# Reshaping a minibinder against an MmcQ/YjbR protein

A phenylalanine juts from a helix of the target, a bacterial MmcQ/YjbR family DNA-binding protein, with a tyrosine and an arginine nearby. An 84-residue helical minibinder settles over this patch. Every complex here is a computer model, so each binding outcome is a prediction rather than a measurement.

Target sequence: MTINELRILCLSLPGTHEKLTWGDGEHDGDVTFRVKDRIYLITGPDGGRASIRTSIDQQAELMDAFPDAFSSAPYVGRFGWVSVKLDLLDPELIRGVIEGAWRRTAPKAIVAEFDAARR

Starting binder: GKKELLEAMLKQLSDAVDEFASSDMEPDPEFIVGMMRAIEAFQRTGSYDIALLRLKNLYNEPVQEYSKRVIKKTYKIVEEFKNQ

Co-folded model of the target and the binder:
């Protein structure tokens, strides 16, 4: 999955917006994807990686199943975030992880409306 | 010196991360990542002014009140080292 494909996917999820965060005037910062201003995905400066909100259990499962692609996210891994190499996995698996992050972060009403539209 | 400031900034972040892990308070990723970015910028540049700028910008993010207090305290610590 490319960074542009990731951006398109995130922005397709209800209530998602992107924001440059942690800039200092010399550097533009990192692009974050948020729902109701709560971050669920952080693009890193490393190119081709993203940090994605999961649960502690989901983090452990992903890192066990795909140890070359998933690792504990920098700084926030203690709280169930994963880092993923976007080009090492089937895009459908990564889409599922990203949608899961959005579901975990978004208000329940937004998620319910999204699910109703898909059934 | 600069090494002592770096250690002081890391302590503020480490104590805050421990507080998030030991409480029912929702972790504040904007704060956690932003604090590390400020620490890394100081480590890379040795610039007090760059560290202060990053902390000021972080204070204005949608962070929790607890996080704002830690940012403000850290900002004062950097100012004190700058003025030595």
């Amino acid at each position: 999955m490319t960074i542009n494909e990731l951006r398109i996917l995130c922005l397709s999820l209800p209530g998602t917006h992107e924001k440059l965060t942690w800039g200092d005037g010399e550097h533009d910062g990192d692009v974050t994807f948020r729902v109701k201003d709560r971050i669920y995905l952080i693009t890193g400066p490393d190119g081709g990686r993203a940090s994605i909100r999961t649960s502690i259990d989901q983090q452990a499962e992903l890192m066990d199943a795909f140890p070359d692609a998933f690792s504990s996210a920098p700084y926030v891994g203690r709280f169930g975030w994963v880092s993923v190499k976007l080009d090492l996995l089937d895009p459908e698996l990564i889409r599922g992880v990203i949608e899961g992050a959005w579901r975990r972060t978004a208000p329940k009403a937004i998620v319910a409306e999204f699910d109703a539209a898909r059934r | 010196g600069k090494k002592e400031l770096l250690e002081a900034m890391l302590k503020q972040l480490s104590d805050a991360v421990d507080e998030f892990a030991s409480s029912d308070m929702e972790p504040d990723p904007e704060f956690i990542v932003g604090m590390m970015r400020a620490i890394e910028a100081f480590q890379r540049t040795g610039s007090y002014d760059i560290a202060l700028l990053r902390l000021k910008n972080l204070y204005n993010e949608p962070v929790q009140e607890y996080s704002k207090r830690v940012i403000k305290k850290t900002y004062k610590i950097v100012e004190e080292f700058k003025n030595q």

Each candidate adds mutations to the current lead, initially the starting binder, and is compared with it.

## I32K

The binder's Ile32, on helix 2, rests against target Tyr75, Val76 and Phe79. With lysine there, predicted binding is far weaker. No reliable complex emerges, plausibly because burying a charge in this hydrophobic patch is costly.

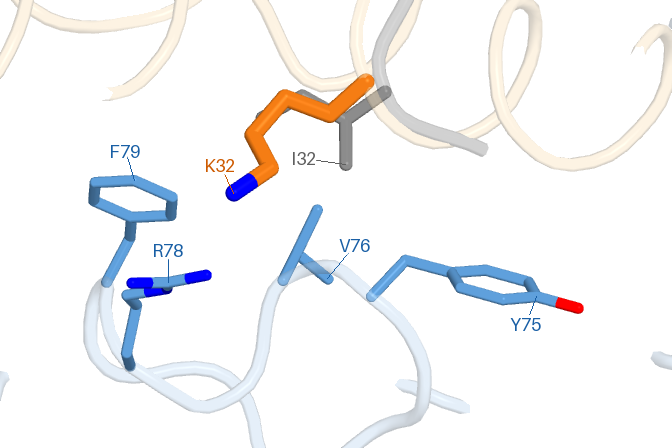
I32K beside target Tyr75, Val76 and Phe79, with the old side chain gray, the new one orange and target residues blue. Throughout, dashed lines are the polar contacts of just the one model drawn; the discussion ignores those that don't recur across predictions.

## F20K+E26M+P29H+E30R

Binder Phe20 touches target Phe79, Glu26 pairs with target Arg38 and Arg53, Pro29 meets target Trp81, and Glu30 contacts target Trp22 and Ile39. This candidate is predicted to bind far more weakly. Its placement is uncertain; lost packing and charge repulsion could both contribute.

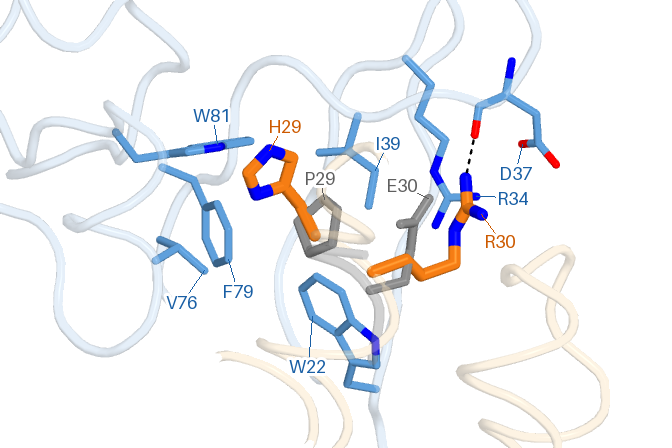
E30R and P29H near target Trp22, Arg34 and Trp81.

## P29I+E40R

On binder helix 2, Pro29 lies against target Trp81, and Glu40 hydrogen-bonds to target Tyr75. The pair is predicted to bind far more tightly and becomes the current lead. Ile29 reaches target Val76 as well as Trp81, while Arg40 only grazes target Pro74. Fuller hydrophobic packing is a likely reason, though this candidate alone cannot separate the mutations.

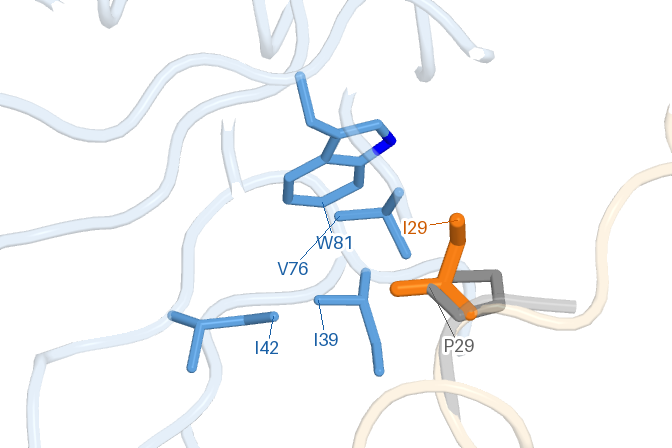
P29I among target Ile39, Ile42, Val76 and Trp81.

## L10K+M36Q+L53I+E61K

Binder Leu10 skims target Tyr75, Met36 rests on that ring, Leu53 contacts target Asp24, and Glu61 pairs with target Lys19. Modelled binding tightens, and all four mutations carry forward. Gln36 still meets the tyrosine, while the others make little or no contact, leaving the gain unexplained.

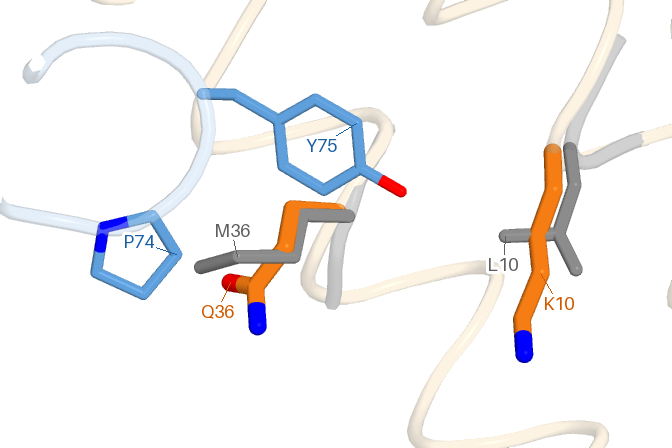
M36Q and L10K beside target Pro74 and Tyr75.

## L13I+R40Q+I50Y+L58M

Leu13, on binder helix 1, leans on target Tyr75; binder Arg40, Ile50 and Leu58 lie at the interface's fringe. Predicted binding is about the same, so the current lead stays. Ile13 preserves the tyrosine contact, and the other positions probably had little to lose.

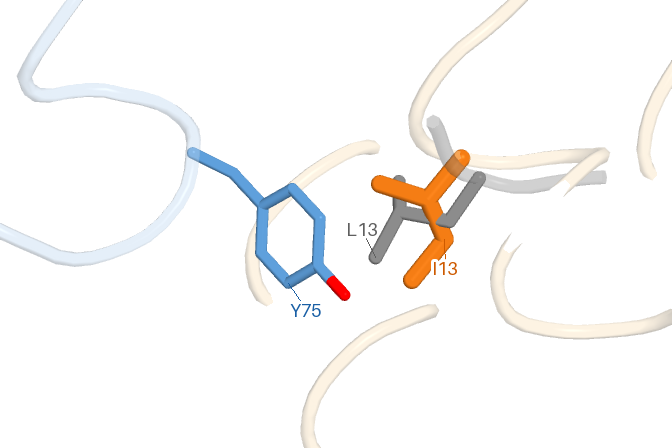
L13I beside target Tyr75.

## V17Q+E30D

Binder Val17 nestles among target Tyr75, Arg78 and Phe79, while Glu30 engages target Thr21, Trp22 and Arg34. The candidate is predicted to bind more weakly. Gln17 hydrogen-bonds to the target's Tyr75 backbone but packs only against Phe79, and binder Asp30 keeps the Arg34 salt bridge. Reduced nonpolar contact along helix 1 may outweigh the new bond.

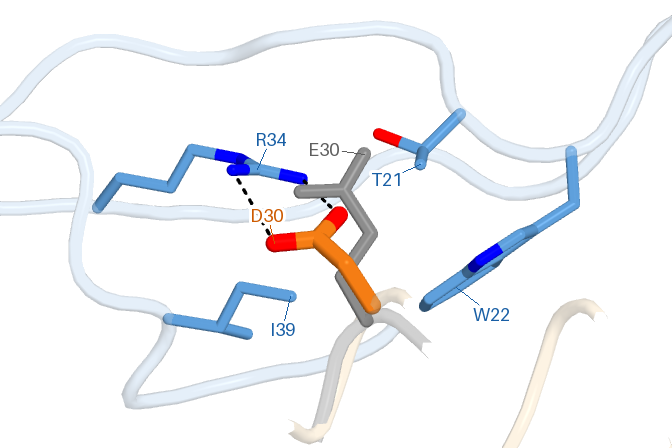
E30D near target Thr21, Trp22 and Arg34.

## V33T+G34P+R40Y+N57D

The binder's Val33 sits against target Trp22 and Ile42, whereas its Gly34, Arg40 and Asn57 make only glancing contacts. Binding weakens in the prediction. Thr33 and Pro34 both meet target Trp22, but binder Glu30 loses its backbone hydrogen bond to that residue, and binder Arg37 its packing there. Proline may be distorting helix 2.

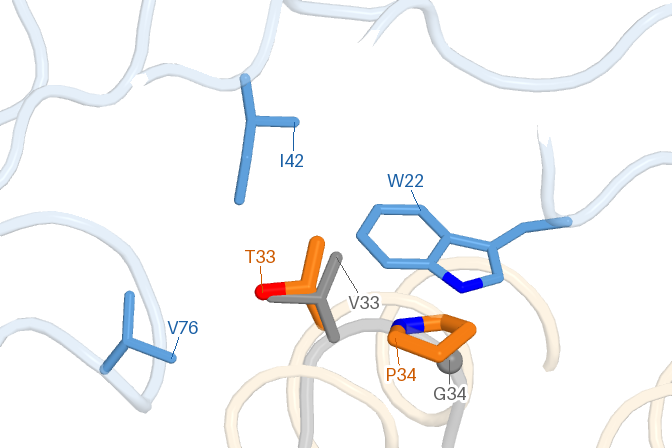
V33T and G34P near target Trp22 and Ile42.

## D18E+R54M

Binder Asp18 forms a salt bridge with target Arg78; Arg54, on helix 3, forms one with target Asp24 and hydrogen-bonds to the Trp22 backbone. Computed binding is essentially unchanged, and neither mutation is kept. Glu18 retains its bridge and Met54 still lies against Asp24, suggesting that the arginine's polar bonds add little.

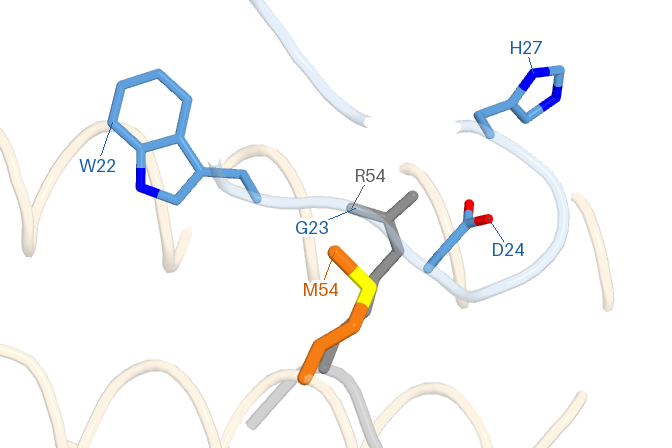
R54M beside target Trp22 and Asp24.

## V17Y+P27V+V33M+G34Y

Binder Val17 and Pro27 both touch target Phe79, while binder Val33 and, faintly, Gly34 meet target Trp22. This combination is predicted to bind far more weakly. Both tyrosines add hydrogen bonds to the target backbone, yet binder Leu13 and Ala21 lose their packing. The extra bulk may push helix 1 away.

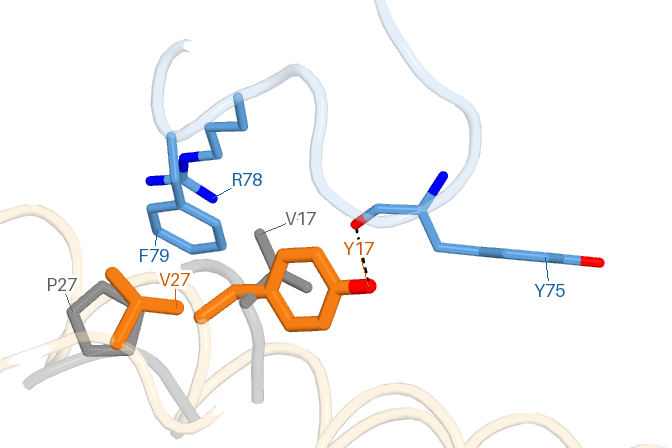
V17Y and P27V near target Tyr75, Arg78 and Phe79.

## A21F+P27V

The binder's Ala21 tucks against target Arg78 and Phe79, and Pro27, in the following loop, touches the same phenylalanine. Weaker binding is predicted. Both replacements keep those partners, but binder Ile32 loses contact with Phe79, perhaps through crowding around the ring.

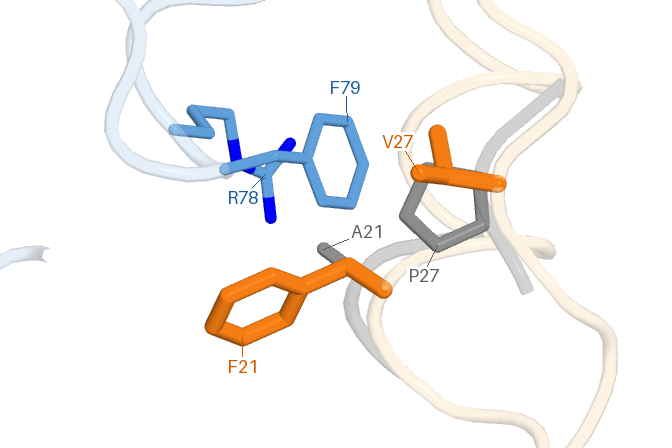
A21F and P27V beside target Arg78 and Phe79.

## R40E

Binder Arg40 only brushes target Pro45. With the original glutamate restored, the candidate is predicted to bind more tightly and becomes the current lead. Glu40 has no stable target contact, so direct interactions do not explain this. The reversal does point to Ile29 as the source of the earlier P29I+E40R gain.

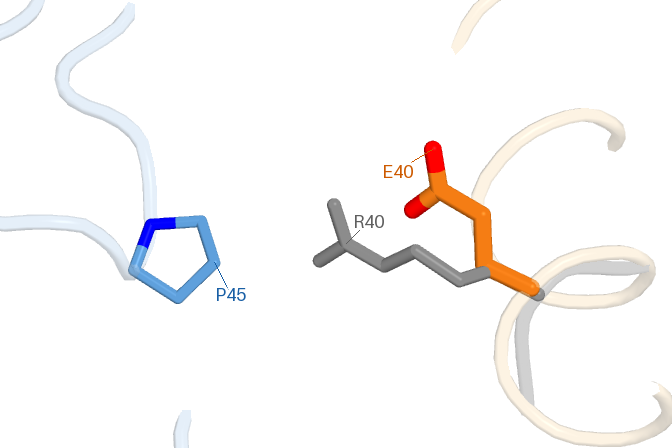
R40E near target Pro45.

## E30D+L58I

Binder Glu30 makes a backbone hydrogen bond to target Trp22 and a salt bridge with target Arg34; Leu58 scarcely reaches the tryptophan. Predicted binding holds level, leaving the current lead in place. The shorter aspartate keeps both interactions, which makes V17Q the likelier culprit in V17Q+E30D.

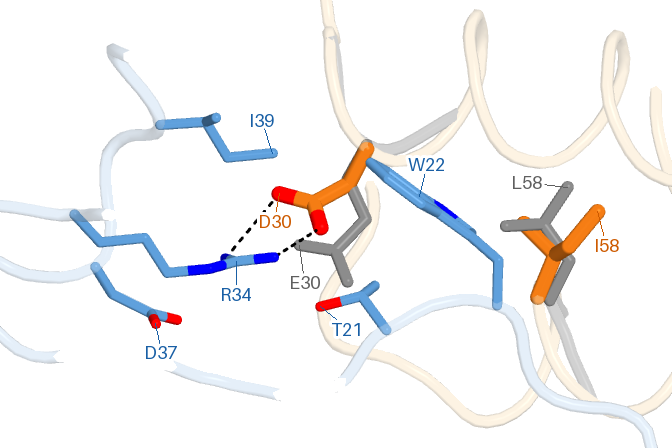
E30D and L58I near target Trp22, Arg34 and Ile39.

## L13W

Binder Leu13 lies against target Tyr75. Tryptophan here is predicted to make the design bind more weakly. Trp13 keeps the contact, but binder Val17 loses its hold on target Tyr75 and Arg78, suggesting that the large ring disturbs its neighbor's fit.

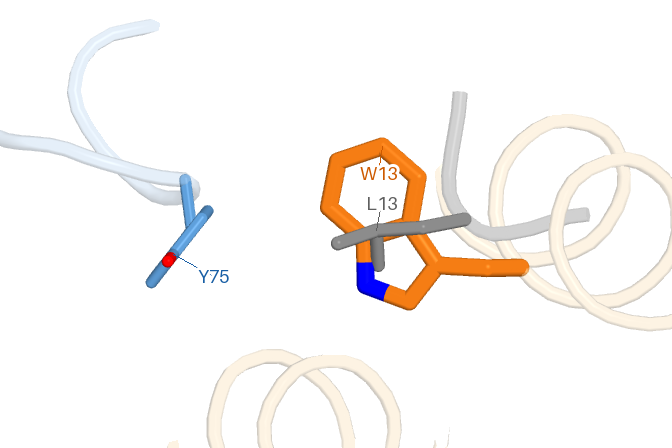
L13W beside target Tyr75.

## K10E+V17W+P27Y+Q36V

Binder Val17, Gln36 and, marginally, Lys10 touch target Tyr75, while Pro27 meets target Phe79. Modelled binding is far weaker. Trp17 and Tyr27 gain hydrogen bonds, but binder Leu13 and Ala21 lose their packing, as they did in the V17Y candidate. An aromatic at position 17 again seems too large.

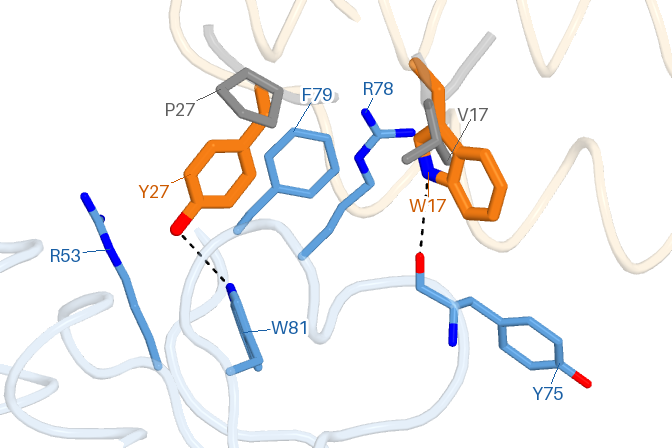
V17W and P27Y among target Arg53, Tyr75, Phe79 and Trp81.

## F20M

Phe20, on binder helix 1, contacts target Phe79. The prediction shows no appreciable change in binding, and the current lead keeps phenylalanine. Met20 meets the same ring, so nonpolar contact probably matters more here than aromaticity.

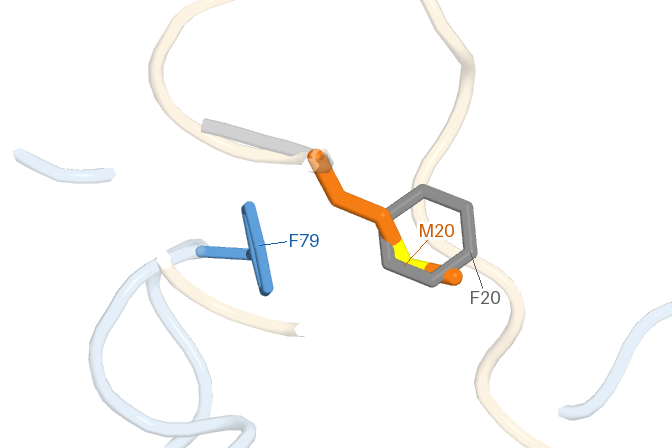
F20M beside target Phe79.

## S14I+V17I+F20V+E30L

Binder Ser14 grazes target Tyr75, Val17 and Phe20 flank target Phe79, and Glu30 bonds with target Trp22 and Arg34. This candidate is predicted to bind about as tightly and is not adopted. Ile17 and Val20 preserve the packing. Leu30 keeps the backbone bond, and its contact with target Trp22 and Ile39 may offset the lost salt bridge.

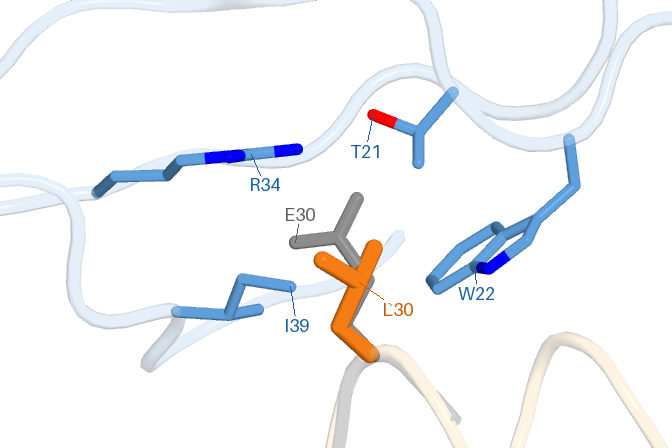
E30L near target Trp22, Arg34 and Ile39.

## A21G+I29P+E30Q+V33F

Binder Ala21 meets target Arg78 and Phe79, Ile29 sits among target Ile39, Val76 and Trp81, and binder Glu30 and Val33 engage target Trp22. Predicted binding weakens sharply. Pro29 retains only Trp81 and Gly21 hardly reaches its partners, although Phe33 touches more of the target. Lost packing at 21 and 29 is a plausible cause, perhaps with crowding at 33.

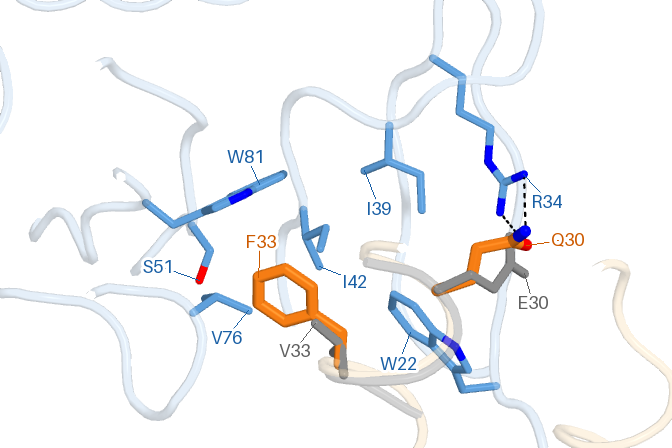
V33F and E30Q among target Trp22, Arg34, Ile42 and Trp81.

## L10K+P29I+M36Q+L53I+E61K

The best design overall carries these five mutations and is predicted to bind far more tightly than the starting binder, with a confidently modelled interface.

Final binder: GKKELLEAMKKQLSDAVDEFASSDMEPDIEFIVGMQRAIEAFQRTGSYDIALIRLKNLYNKPVQEYSKRVIKKTYKIVEEFKNQ

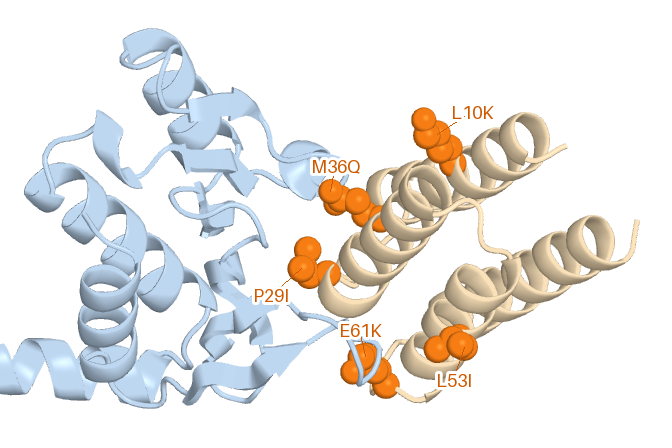
The final complex, with the target pale blue, the binder pale orange and side chains that differ from the start as orange spheres.

## What this target wants

The predictions favor closely fitted nonpolar side chains around target Tyr75, Val76, Phe79 and Trp81. On the binder, that means isoleucine at 29 and 32, modest aliphatic residues at 13 and 17, and probably alanine at 21 and proline at 27. Position 20 accepts several hydrophobic shapes.

Around target Trp22, the favored design keeps binder Val33, Arg37 and a backbone hydrogen bond from position 30, whose side chain can vary. Acidic binder residues at 18 and 26 complement target Arg78 and Arg38, and glutamate is preferred to arginine at 40.

The models argue against lysine at 32 and tryptophan at 13. Less directly, since these came with other mutations, they also disfavor polar or aromatic residues at 17 and proline at 34. Extra hydrogen bonds appear to be a poor trade for disturbed hydrophobic packing.